# Minibinder substitutions against the ferric uptake regulation protein

Target, the bacterial ferric uptake regulation protein: MPNSTDLRRAGLKATSPRVKILEILAAGTEHGRHLSAEDVYRQLLTSELDIGISTVYRVLNQLVDAGVLLRHTFEAGHAVYEVNEGAHHDHLICMSCGRVEEFHDDAIEARQERVANERGFVLRDHALALYGVCPACQPPAGTSH

Starting binder: SRARELFSRQDRLDMLAELAARIRDKARRAARSGDGRERRALLREVRSLTWLYPALYTLFFLD

Co-folded model of the target and the binder:
């Protein structure tokens, strides 16, 4: 299902406002990944989306309420937003249907530390996402490559 | 964290599908780029969105 939606992308260059706003926040700026609503709005002006600043505020606050974003309010009453990366987890992701399974494996964690240390890095964090095809999305034998 | 109350199941699926398409597009463009600066910038975007996708899936379907 999600994969078939991906295949129809060729006729639609415009991204939905919610996904574009998430993309902007995930990419961040040279000043970091904390952006005001105005910062987000300015980046949207360079896109083909015709949405006003009030819609930007509404979407940002919906995403905060949903737990997708974090909002930080300054003393001056200005707010900045960032993606809520949550607790660190390793993930298996199906490229066909988009299902996500969380996992944790101490041996993988230890190996990641060893790889970093052998190269002189002080490991501060890691992100592991394994992309494949879940059992339900695998074709029957002899149906496709 | 009220994602399932604020977004319909179809909205959640559509958002993830669109995000996945954007990740694939950026990864393909990075693989084709002959410009090292452009390739590095695209890969940074892919990394950021690759973290976003499973986090969003978790909020939409697992929490």
């Amino acid at each position: 299902m999600p994969n078939s939606t991906d295949l129809r992308r060729a006729g639609l260059k415009a991204t939905s406002p919610r996904v574009k706003i998430l993309e902007i926040l995930a990419a961040g700026t040279e000043h970091g990944r904390h952006l005001s609503a105005e910062d987000v709005y300015r980046q949207l002006l360079t896109s083909e989306l015709d949405i006003g600043i009030s819609t930007v505020y509404r979407v940002l606050n919906q995403l905060v309420d949903a737990g997708v974003l974090l909002r930080h309010t300054f003393e001056a009453g200005h707010a900045v937003y960032e993606v809520n990366e949550g607790a660190h987890h390793d993930h298996l992701i199906c490229m066909s249907c988009g299902r996500v399974e969380e996992f944790h494996d101490d041996a993988i964690e230890a190996r990641q530390e060893r790889v970093a240390n052998e190269r002189g890095f002080v490991l501060r964090d890691h992100a592991l996402a394994l992309y494949g095809v879940c059992p339900a999305c695998q074709p029957p034998a002899g149906t496709s490559h | 964290s009220r994602a399932r109350e604020l977004f319909s199941r179809q909205d959640r699926l559509d958002m993830l599908a669109e995000l996945a398409a954007r990740i694939r597009d950026k990864a393909r463009r990075a693989a084709r780029s002959g410009d090292g600066r452009e390739r590095r910038a695209l890969l940074r975007e892919v990394r950021s969105l690759t973290w976003l996708y499973p986090a969003l899936y978790t909020l939409f379907f697992l929490d």

Every structure and binding outcome here is computed rather than measured.

## R2F

Does R2F leave the binder binding better or worse than the starting design?

Prediction: Worse. Binder R2, in the N-terminal loop, only grazes target D65 and A66, while F2 finds no lasting contact and the pose shifts. A positive charge may suit the neighbourhood of acidic D65 better than a ring does. The starting design remains the incumbent.

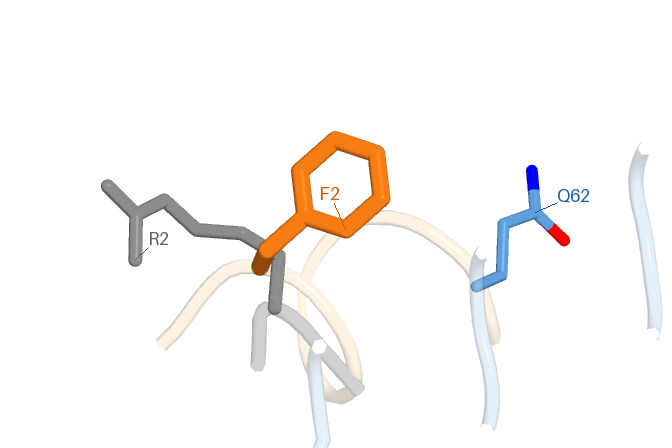
R2F near target Q62, with the old side chain gray, the new one orange and target residues blue. Throughout, dashed lines are the polar contacts of just the one model drawn; some don't hold up in repeat predictions, and the text doesn't count them.

## A3L

Would A3L make a stronger or a weaker candidate?

Prediction: Far weaker, it seems. Binder A3 rests against target A66, and with leucine the model cannot place the binder reliably. The loop probably lies too close to accommodate a larger side chain.

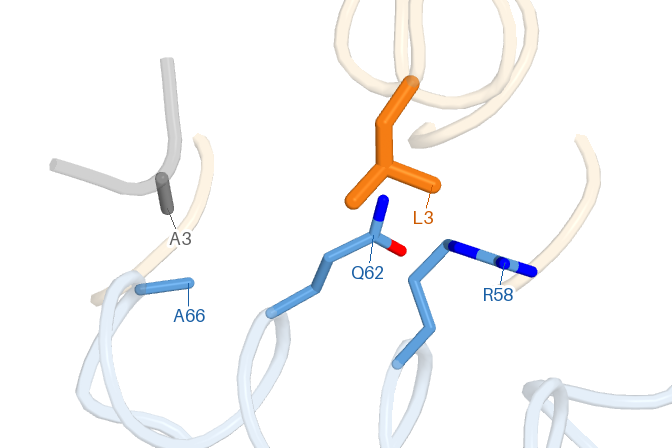
A3L with target R58, Q62 and A66.

## W51R

Suppose W51R were present. Would this become a poorer binder?

Prediction: No, a better one. In the binder's second helix, W51 lies against target A127, whereas R51 forms a salt bridge with target E85. That charge pair apparently outweighs both the lost packing and a lost hydrogen bond from binder R22 to target T15. W51R is carried forward.

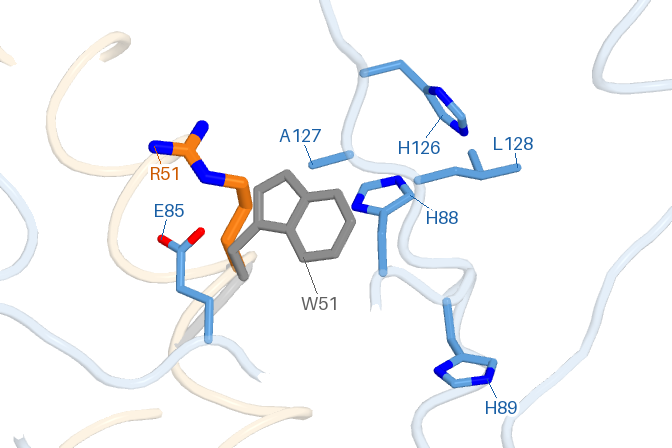
W51R with target E85, H88, H126 and A127.

## A3W and R22F

Which binds more tightly, the design with A3W and R22F or the incumbent?

Prediction: The incumbent, by far. No dependable complex emerges. Tryptophan may crowd target A66, while phenylalanine removes the salt bridge from R22, in the binder's first helix, to target E23. Either could be responsible.

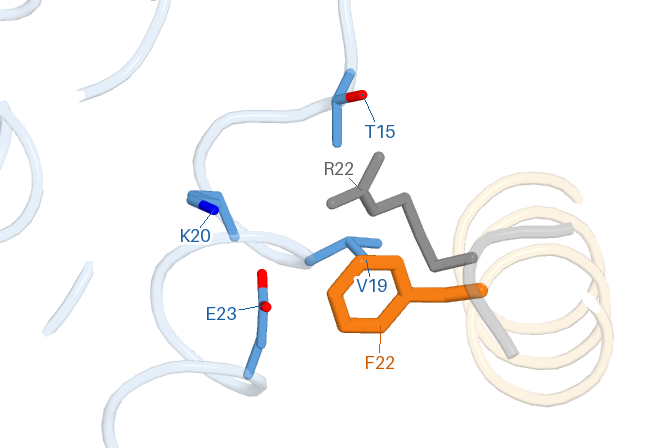
R22F with target V19, K20 and E23.

## K26V and L52H

What do K26V and L52H together mean for binding?

Prediction: Greatly reduced binding, with no clear docking position. Valine cannot reproduce the salt bridge from binder K26 to target E23, and histidine brings polarity to where binder L52 meets the hydrophobic target L22 and A26. This design does not separate the two effects.

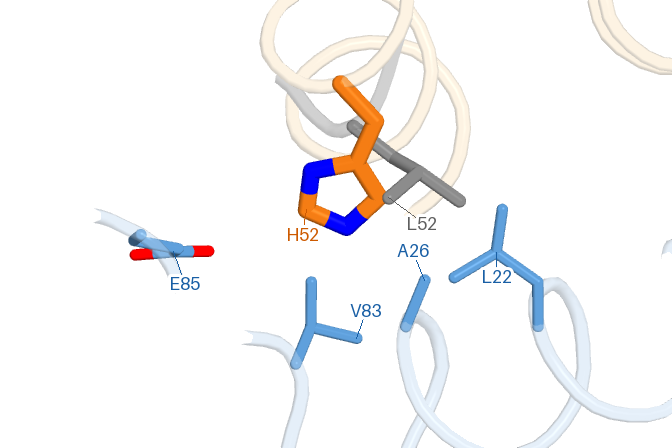
L52H with target L22, A26, V83 and E85.

## D11Y and E45W

Do D11Y and E45W leave binding better or worse than the incumbent's?

Prediction: Much worse, and the binder's placement becomes uncertain. Binder D11 gives up its salt bridge with target R18. Replacing binder E45 removes a like charge near target E23 but adds a bulky ring. Neither substitution can be blamed alone.

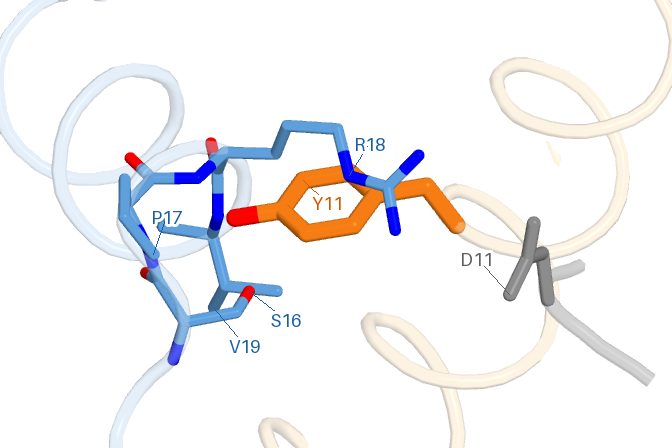
D11Y with target S16, P17, R18 and V19.

## M15Q

Is the M15Q design a stronger or a weaker candidate?

Prediction: Much weaker, it seems. From the binder's first helix, M15 nestles against target R18 and V19. Glutamine is similar in length but polar, so the failure to find a convincing pose suggests that this spot needs a hydrophobic side chain.

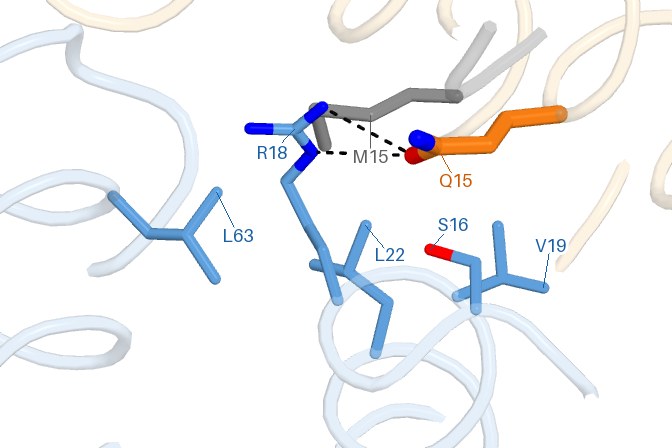
M15Q with target R18, V19, L22 and L63.

## E45K

With E45K present, would the binder be poorer?

Prediction: Yes, far poorer. E45, in the binder's second helix, sits near the likewise negative target E23, so lysine might seem a natural partner. Yet the model no longer settles on a complex, and the contacts do not explain why.

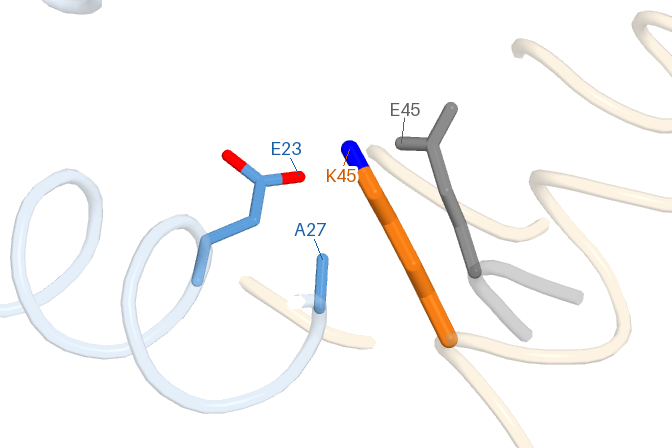
E45K with target E23 and A27.

## F7D

Between the F7D design and the incumbent, which binds more tightly?

Prediction: The incumbent, by a wide margin. F7, in the binder's loop, fits against target R18, L63 and A66. Aspartate could in principle pair with the arginine, but no reliable pose results, probably because a small charged group cannot cover this largely nonpolar patch.

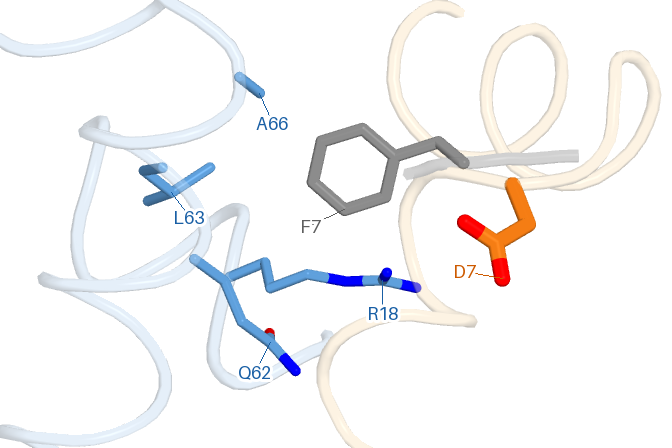
F7D with target R18, Q62, L63 and A66.

## E18F

How does E18F affect binding?

Prediction: Binding is reduced. E18, in the binder's first helix, hydrogen-bonds to the side chain and backbone of target S16. F18 spreads across target L12, T15, S16 and V19 but cannot make those bonds. Binder D11 also loses its salt bridge to target R18, and binder R2 its hydrogen bond to the target D65 backbone. Broader packing seems a poor exchange for these polar links.

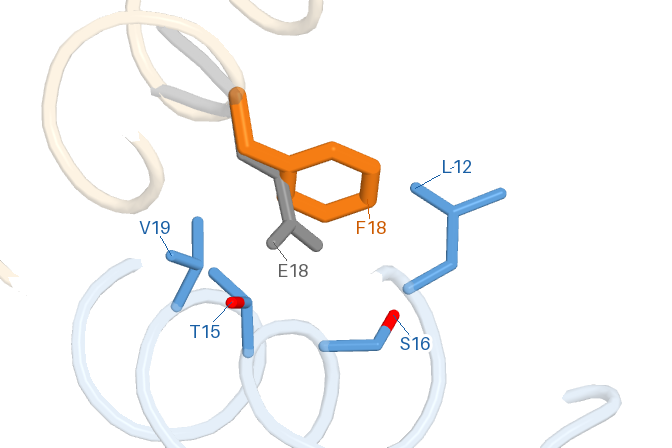
E18F with target L12, T15, S16 and V19.

## R22Y

Does R22Y bind better or worse than the incumbent?

Prediction: Far worse, with no trustworthy pose. Tyrosine removes binder R22's charge from the vicinity of positive target K20, but also its salt bridge to target E23. The bridge probably matters more, or a ring fits badly here. Both readings agree with the design containing R22F.

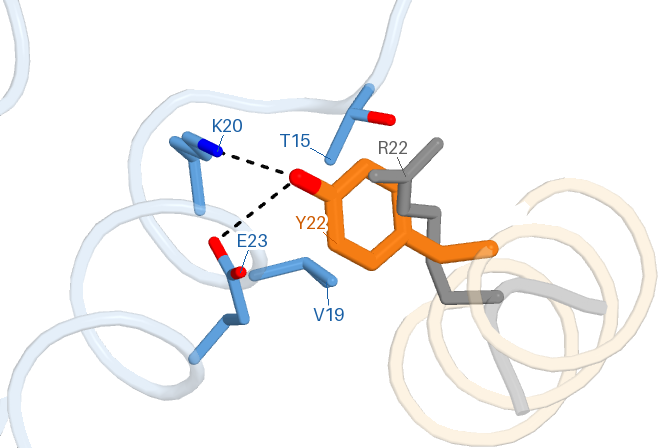
R22Y with target T15, V19, K20 and E23.

## L6V and L59I

Would L6V with L59I give a stronger or a weaker candidate?

Prediction: Stronger, it seems. In the binder's loop, V6 keeps leucine's contacts with target D65 and A66 and adds Q62. In the second helix, I59 meets target G67 and V68 as leucine does. Binder R22 also regains its hydrogen bond to target T15. Beta-branched side chains may fit these surfaces more snugly, though neither substitution earns separate credit. Both are carried forward.

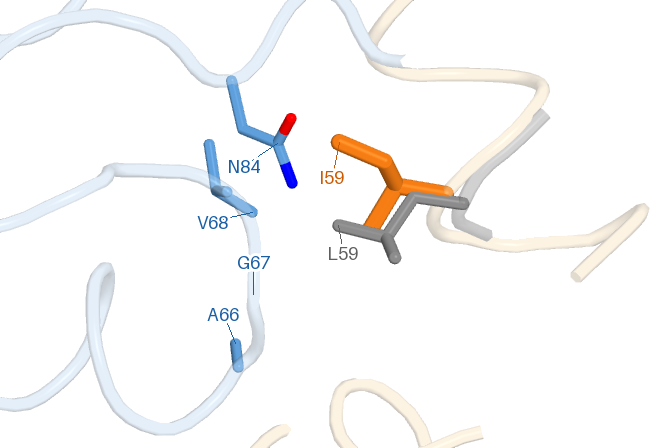
L59I with target A66, G67, V68 and N84.

## S48I

Suppose S48I were added. Would binding suffer?

Prediction: No, it is about as good as before. S48, in the binder's second helix, touches target A26. Isoleucine also reaches target A27 and E30, and binder L56 picks up target L22. The additional contact brings no evident benefit, so the incumbent keeps serine.

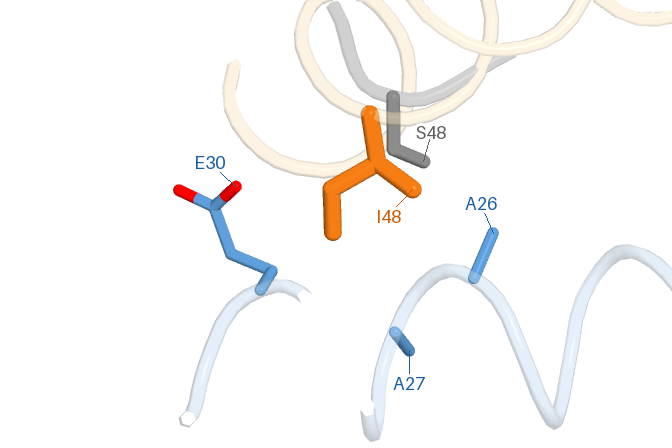
S48I with target A26, A27 and E30.

## L19V

Which holds the target more tightly, the L19V design or the incumbent?

Prediction: The L19V design. L19, in the binder's first helix, has no persistent target contact, and its replacement only brushes the target's own V19. Binder Y53 meanwhile loses contact with target V100. These changes do not account for the gain. L19V is carried forward.

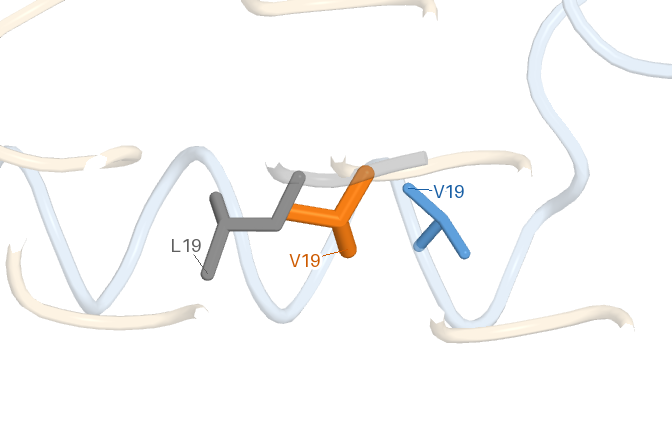
Binder substitution L19V with target V19.

## F7H

What is the binding consequence of F7H?

Prediction: Sharply reduced binding. Binder F7 now lies against target R18, Q62, L63 and A66, and histidine leaves the complex poorly defined. Taken with F7D, this suggests that the patch needs hydrophobic surface, which a polar ring does not adequately supply.

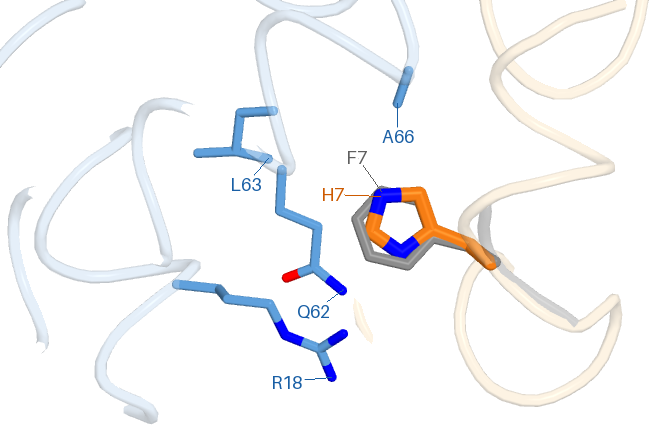
F7H with target R18, Q62, L63 and A66.

## S48W

Is binding better or worse with S48W than in the incumbent?

Prediction: Worse. Where binder S48 touches only target A26, tryptophan extends to A27, E30 and H31, and binder Y53 gains contacts with target G98 and V100. Since isoleucine is tolerated, the larger ring may disturb the fit, but the contacts alone do not explain the decline.

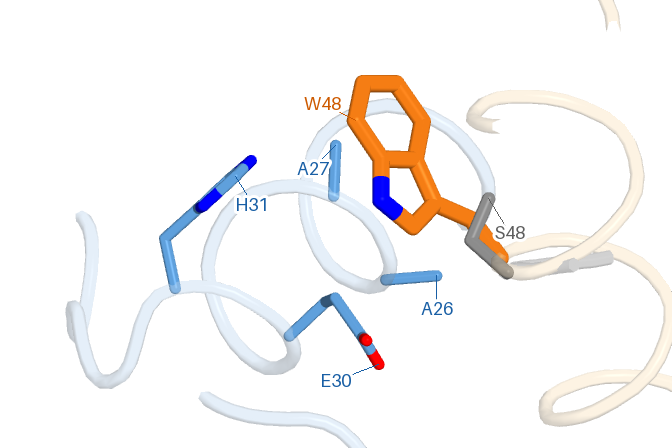
S48W with target A26, A27, E30 and H31.

## Which design ranks highest?

The last incumbent carries L6V, L19V, W51R and L59I, and is predicted to bind far better than the starting design.

Its sequence: SRAREVFSRQDRLDMLAEVAARIRDKARRAARSGDGRERRALLREVRSLTRLYPALYTIFFLD

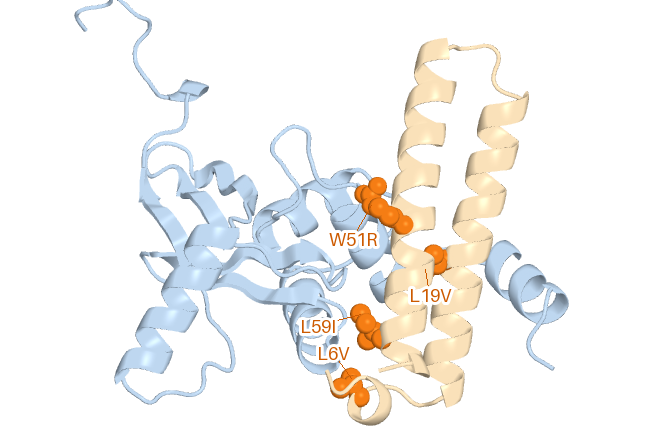
The final complex, with the target pale blue, the binder pale orange and the substituted side chains as orange spheres.

## What does this target want from a binder?

The predictions favor a closely fitting, nonpolar binder loop around target A66, with small A3, compact V6 and aromatic F7. Along the first helix, they favor hydrophobic M15 against target R18, hydrogen-bonding E18 at target S16 and positive R22 at target E23, which binder K26 also engages. Valine is preferred to leucine at binder position 19, for unclear reasons.

On the second helix, they favor R51 paired with target E85. The best model also places binder L52 against target L22, A26 and V83, and binder I59 against target G67, V68 and N84, though neither position is tested alone.

The predictions argue against bulk at binder position 3, polarity at 7 or 15, the aromatic replacements tried at 2, 18, 22 and 48, and lysine at 45. Touching more of the target does not by itself improve predicted binding.